Mutating a nanobody against PotA

The target is the ABC transporter domain of PotA, the spermidine/putrescine import ATP-binding protein of Pseudomonas aeruginosa.

Target sequence: LEIRNVTRRFGDFTAVDNVSLTINTGEFFTLLGPSGCGKTTLLRMLAGFDQPDSGEIRLNGQDLAGVEPEKRPVHTVFQSYALFPHMSVAQNIAFPLKMAGVAKSEIDARVEQALKDVRLADKGGRMPTQLSGGQRQRVAIARALVNRPRLLLLDEPLSALDAKLREEMQIELINLQKDVGITFVYVTHDQGEALALSHRIAVMNQGRVEQLDAPETIYSFPRSRFVADFI

Starting nanobody, numbered sequentially along the chain: QVQLQESGGGLVQAGGSLRLSCAASGTTYSLPYSGWYRQAPGKEREFVATIERNGDIKYADSVKGRFTISRDNAKNTVYLQMNSLKPEDTAVYYCAVAFAGDIANIYWGQGTQVTVSS

In silico complex, binder last:
């Protein structure tokens, strides 16, 4: 995934200011920064819900300009990962496959595997109201992964969880990403999450990348006062 | 930025009718899944009606025969025609959609109040 000199403006406000990043295949990559730093705007442009005013975004050498979101090999898990409350766990996970016209017998097999991948193999018949917050999160991730995207975007997926469950889910996310081998772009304002989860972190401020390094380098050798103060 | 705009709520006498609309703006992408949910004070949000790209429609038992869901794909708008309204239908009504290309996520509107007086 290559982001090349991408700028996005809303009137006089520049939400993303000439950002260039290269994200490796199979990497757990994190965009870290305060509210309003541009991380969500960048994530939306990756997903195709917004277009850069200038610059380009390439995935596996393909320019995503003009590629409709439905044709991008990209899925997003948002902070409020709401499940359809009238659908079972299995039905929620099956939904993207059903909308893509996949045959029912193939849907059942892929949903079963997705449930195993998120360690919910025995929960397919349950309704969302019967799940913990962490279990609902795992269902949402399974739904996002069931079509095997090349890129999974996660927008503050742990922010609604209490501290105990958040720590447990961090371990689950690390193991899941390792097991499936899909590139994750994780958006958060929590430095603890970024340091715990990531192969590399891009620290963002005011629409720009302040530092891009491995977690231990960000922690031990901040490049600016902003990064040092933020960490 | 994608926005959902619900309209058509209000105060109505029992036995009356309202038509809710939910228009998706900020995107040109189609809506393979659209639906209406409602939440009465002190209760959990509950399912009302859904319509899928293939034409499949589902209703909650409590509204079947009285409510009709429909859509206009050209306008990315979903409608809920509510007839024979009862005081029990009083709630905030929420639009929920999934967009093509981000079908794993559900987007919710801000809600529109429907109040049915006896």
């Amino acid at each position: 995934l290559e982001i090349r000199n991408v700028t996005r403006r809303f009137g006089d406000f520049t939400a993303v200011d000439n950002v260039s990043l290269t994200i490796n295949t199979g990497e757990f990559f994190t965009l870290l920064g305060p509210s309003g730093c541009g991380k969500t705007t960048l994530l939306r442009m990756l997903a195709g819900f917004d277009q850069p005013d200038s610059g380009e975004i390439r995935l596996n050498g393909q320019d995503l300009a003009g590629v409709e979101p439905e044709k991008r090999p990209v899925h997003t898990v948002f902070q409020s990962y709401a499940l359809f409350p009238h659908m079972s766990v299995a039905q929620n996970i099956a939904f993207p496959l059903k909308m893509a016209g996949v045959a029912k017998s193939e849907i059942d097999a892929r949903v079963e595997q997705a449930l195993k991948d998120v360690r919910l193999a025995d929960k397919g018949g349950r309704m969302p109201t019967q799940l913990s917050g962490g279990q609902r999160q795992r269902v949402a991730i399974a739904r996002a992964l069931v079509n095997r995207p090349r890129l999974l975007l996660l927008d503050e997926p742990l922010s609604a969880l209490d501290a105990k469950l958040r720590e447990e889910m961090q371990i689950e996310l690390i193991n899941l990403q390792k097991d499936v081998g899909i590139t994750f772009v994780y958006v958060t304002h929590d430095q603890g999450e970024a340091l715990a989860l990531s192969h590399r972190i891009a620290v963002m401020n005011q629409g720009r990348v302040e530092q891009l390094d491995a977690p231990e380098t960000i922690y031990s050798f901040p490049r600016s006062r902003f990064v040092a103060d933020f960490i | 930025q994608v926005q959902l705009q619900e309209s058509g709520g209000g105060l109505v006498q029992a036995g009356g009718s309202l038509r809710l609309s939910c228009a998706a703006s900020g995107t040109t992408y189609s809506l393979p899944y659209s639906g209406w949910y409602r939440q009465a004070p002190g209760k959990e949000r509950e399912f009302v009606a859904t319509i899928e790209r293939n034409g499949d429609i589902k209703y909650a038992d409590s509204v079947k025969g009285r409510f009709t869901i429909s859509r206009d794909n050209a306008k990315n708008t979903v409608y809920l025609q509510m007839n024979s309204l009862k005081p029990e239908d009083t709630a905030v009504y929420y639009c929920a959609v999934a967009f093509a290309g981000d079908i794993a996520n559900i987007y919710w509107g801000q809600g529109t109040q429907v109040t049915v007086s006896s």

The structures and the effect of every mutation are computed predictions, not measurements.

Trial 1 makes G101R/D102W/Y107L in CDR3 of the starting nanobody, which serves as the template until a variant outranks it. The mutant ranks lower. It gains a positive charge and a bulky ring while losing a flexible glycine, an acid and a tyrosine. Neither design is placed reliably on the target, so contacts cannot explain the result.

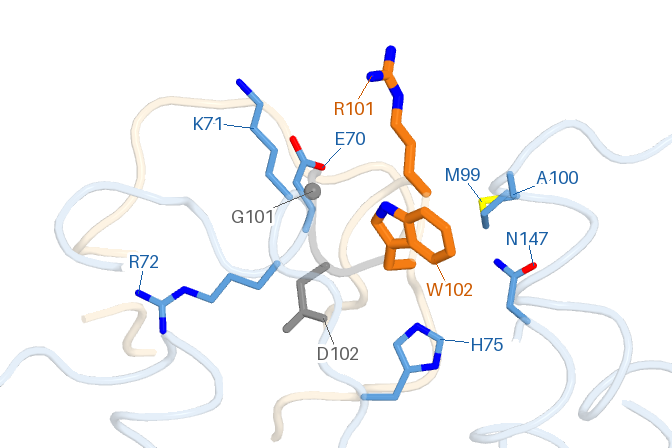
G101R/D102W near target E70, K71, R72 and H75, with the old binder laid onto the new pose, old side chains in gray, new ones in orange and target residues in blue. Only one of the repeated predictions is pictured each time, with dashes for its possible hydrogen bonds; a bond that most other predictions lack is treated as absent in the text.

Trial 2 pairs E52A in CDR2 with I106F in CDR3, and the predicted effect is negative. An acid is trimmed away and a branched side chain becomes aromatic. With the binding mode still uncertain, either could be responsible.

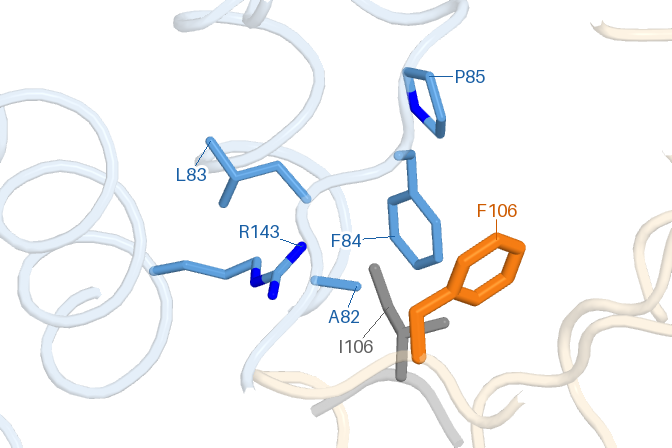
I106F with target A82, L83, F84, P85 and R143.

Trial 3, R53D in CDR2, ranks about level with the template, which is retained. Reversing this charge does not settle the nanobody into a defined position.

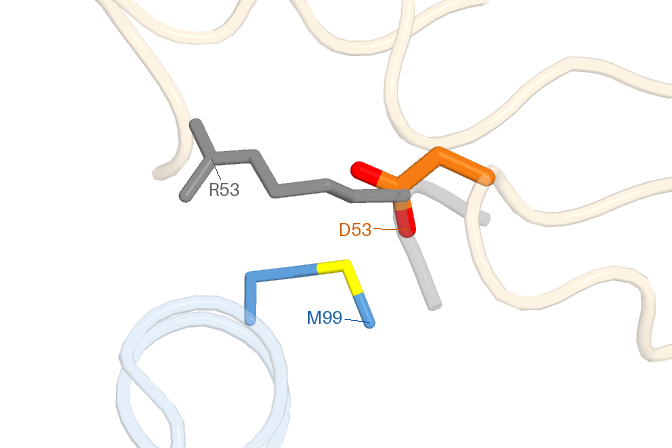
R53D with target M99.

Trial 4, D56E/G101R/D102V, comes out behind in the prediction. It lengthens a CDR2 acid and makes CDR3 more positive, without yielding a dependable complex. Both designs containing G101R have lost ground, but neither tests it alone.

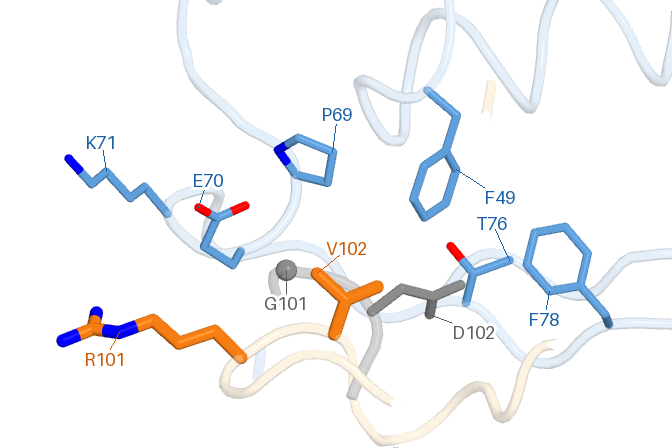
G101R/D102V with target F49, P69, E70, K71, T76 and F78.

Trial 5 combines Y29V in CDR1 with N105R in CDR3 and is predicted to bind more weakly. An aromatic ring is removed, and a small neutral amide becomes a long cation. There are no trustworthy contacts to compare.

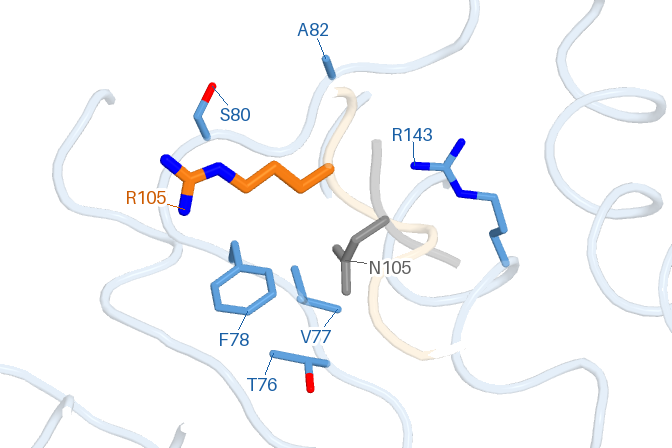
N105R with target T76, V77, F78 and R143.

Trial 6 makes D102T/N105R in CDR3 and ranks lower. The placement remains unresolved, although N105R, shared with the previous trial, is now a suspect.

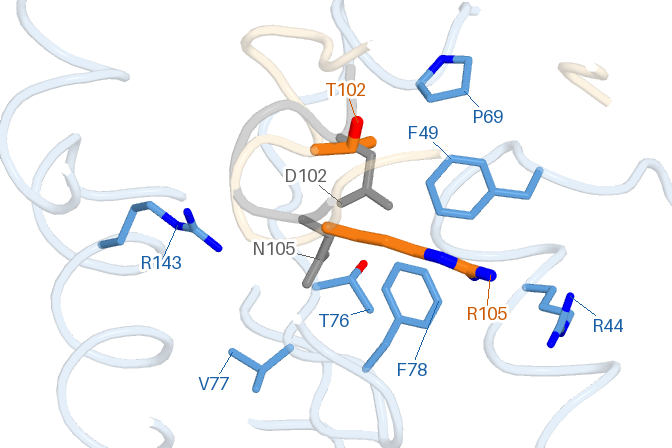
D102T/N105R with target R44, F49, T76, F78 and R143.

Trial 7, A100T/N105S, leaves the prediction essentially unchanged and is set aside. Both new CDR3 side chains are small, polar and neutral. They seem tolerated, though that means little while the interface is undefined.

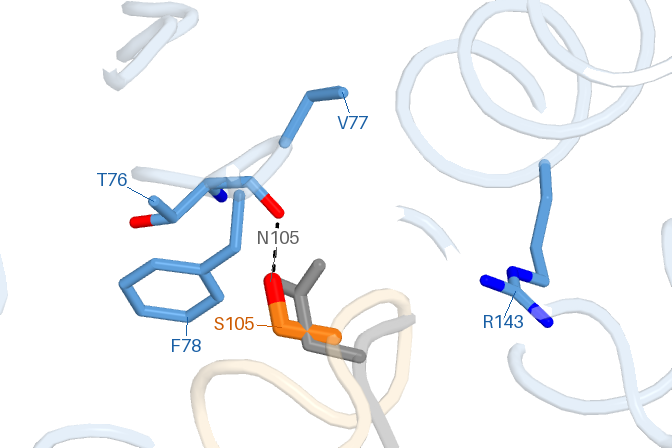
N105S with target T76, V77, F78 and R143.

Trial 8, D102G in CDR3, roughly ties with the template and is not kept. The complex stays uncertain. Since the acid can go without evident cost, its loss alone probably does not account for the earlier setbacks involving binder position 102.

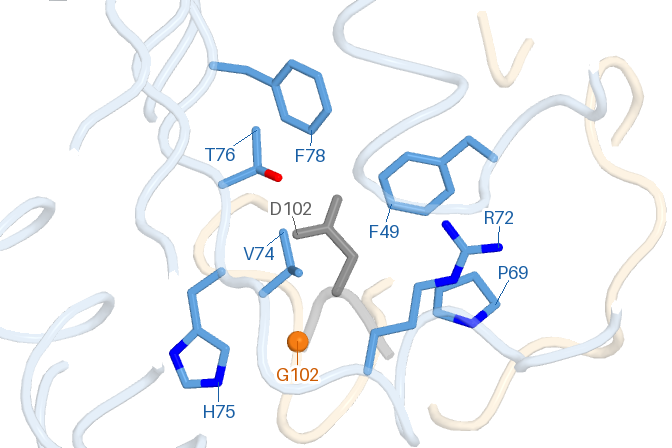
D102G with target F49, P69, H75, T76 and F78.

Trial 9 tests N105K alone, and the predicted effect is negative. Again no contacts can be relied on. Together with the two arginine variants, this suggests that a long, positive side chain is a poor fit at this CDR3 position.

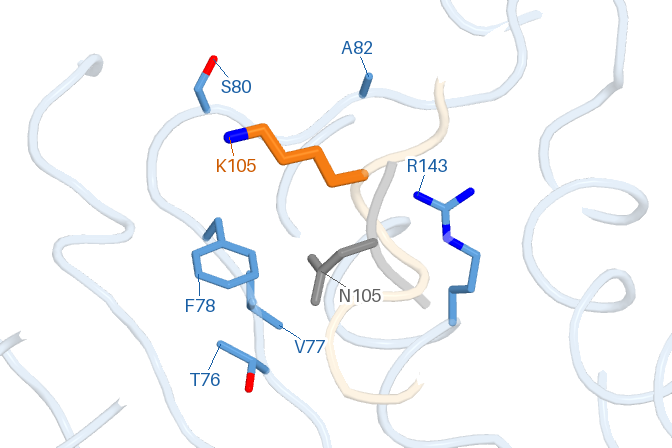
N105K with target T76, V77, F78 and R143.

Trial 10, A104I in CDR3, comes out ahead in the prediction and becomes the template. Whereas the alanine version has no reliable placement, the nanobody now takes a defined one. Its I104 rests against target H75, P96, R143 and A144, and its backbone hydrogen-bonds to target R143. The larger hydrophobic side chain plausibly fills a space that a methyl group cannot, anchoring the loop. As the only mutation, it can take the credit.

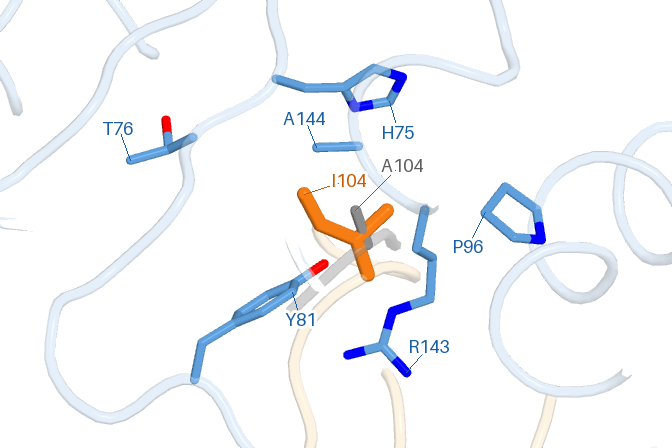
A104I with target H75, P96, R143 and A144.

Trial 11, Y33L/N105D, is predicted to bind more weakly and is dropped. In the template, Y33 of CDR1 lies against target F84, H86 and F95, while N105 of CDR3 touches target F78. With the mutations, the placement becomes uncertain again. Leucine may cover that aromatic patch less well than a tyrosine ring, and aspartate may be costly to bury beside a phenylalanine. The trial does not separate these possibilities.

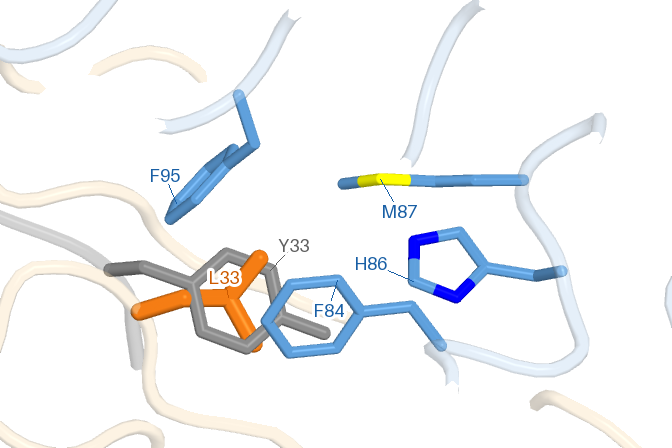
Y33L with target F84, H86, M87 and F95.

Trial 12, Y29S/I103L, ranks higher, and both mutations join A104I in the template. In CDR1, Y29 hydrogen-bonds to target E68 and leans on target P69, whereas S29 makes no consistent contact. In CDR3, I103 touches target P96, and L103 keeps that contact while also reaching target M99. Leucine branches farther from the backbone, which may suit this nonpolar surface. Neither mutation is isolated, but the design advances despite giving up a hydrogen bond.

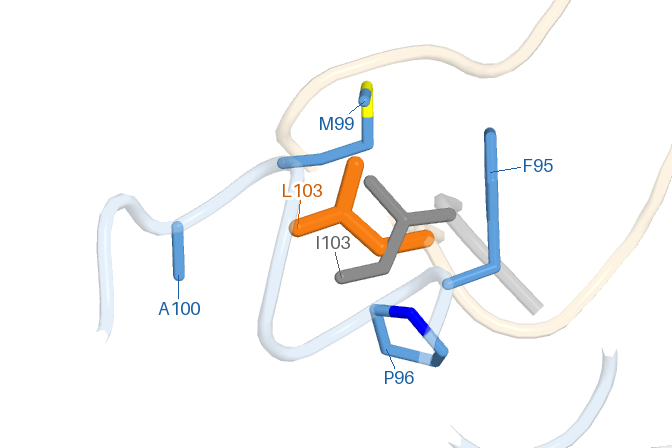
I103L with target F95, P96, M99 and A100.

Trial 13 makes S30G/A98V/Y107W. The predicted effect is positive, and all three are carried forward. CDR1 position 30 has no lasting contact with the target as either serine or glycine. In CDR3, V98 meets target F95 just as A98 does, and W107 takes over from Y107 against target F78. The partners are the same, so the gain may come from larger nonpolar side chains covering those rings more fully. An effect of the glycine on loop shape cannot be excluded.

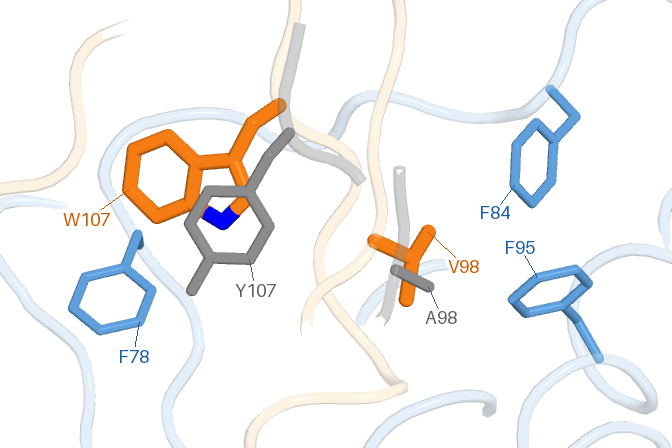
A98V/Y107W with target F78, F84 and F95.

Trial 14, P32A/G101P, is predicted to bind more tightly and becomes the template. CDR1 position 32 only grazes target M99, before and after. In CDR3, G101 brushes target F49, P69 and E70, while P101 sits more firmly against E70. Proline restricts the backbone and may hold the loop in a suitable shape, though removing a proline from CDR1 could also contribute.

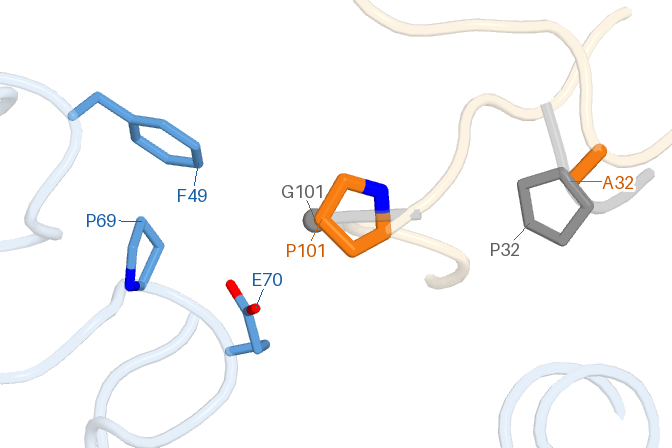
P32A/G101P with target F49, P69 and E70.

The best design overall carries Y29S/S30G/P32A/A98V/G101P/I103L/A104I/Y107W. It ranks far higher than the starting nanobody, and its interface is predicted with confidence.

Final sequence: QVQLQESGGGLVQAGGSLRLSCAASGTTSGLAYSGWYRQAPGKEREFVATIERNGDIKYADSVKGRFTISRDNAKNTVYLQMNSLKPEDTAVYYCAVVFAPDLINIWWGQGTQVTVSS

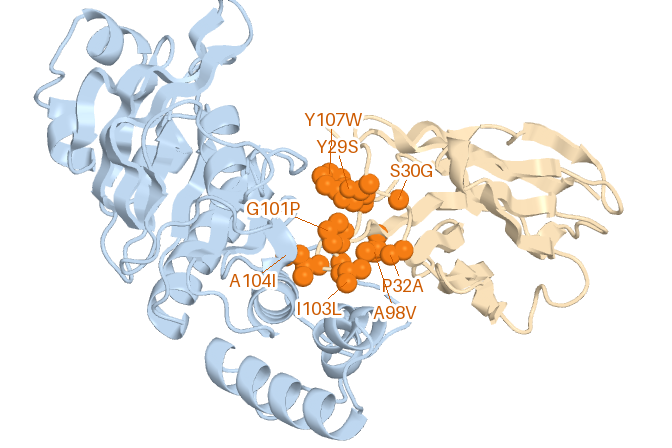
The whole final complex, with the target in pale blue, the binder in pale orange and side chains that differ from the start as orange spheres.

Against this target, the predictions favor a largely hydrophobic CDR3. The clearest preference is for isoleucine over alanine at binder position 104, where the side chain meets target H75, P96 and A144 and the backbone hydrogen-bonds to target R143. Around it, the favored design has aliphatic V98 on target F95, L103 on target P96 and M99, aromatic W107 on target F78 and rigid P101 on target E70. Each of these four is supported only as part of a combination.

Unchanged residues carry much of the remaining modelled interface. Binder N105 lies against target F78 and hydrogen-bonds to the backbone of target T76 and F78, a role suited to a small, neutral, polar side chain. Binder I106 fits against target A82, L83, F84 and R143, and the ring of binder Y33 meets target F84, F95 and M99. The framework aromatics Y37, F47 and W108 together cover target P85 and H86, and framework E44 touches target T129. Binder K58 sits near target K98, a possible repulsion that remains untested.

The predictions argue against charge at binder position 105, where lysine ranks lower alone and arginine and aspartate do so in combinations. More tentatively, because none is tested alone, they also disfavor G101R, I106F and Y33L.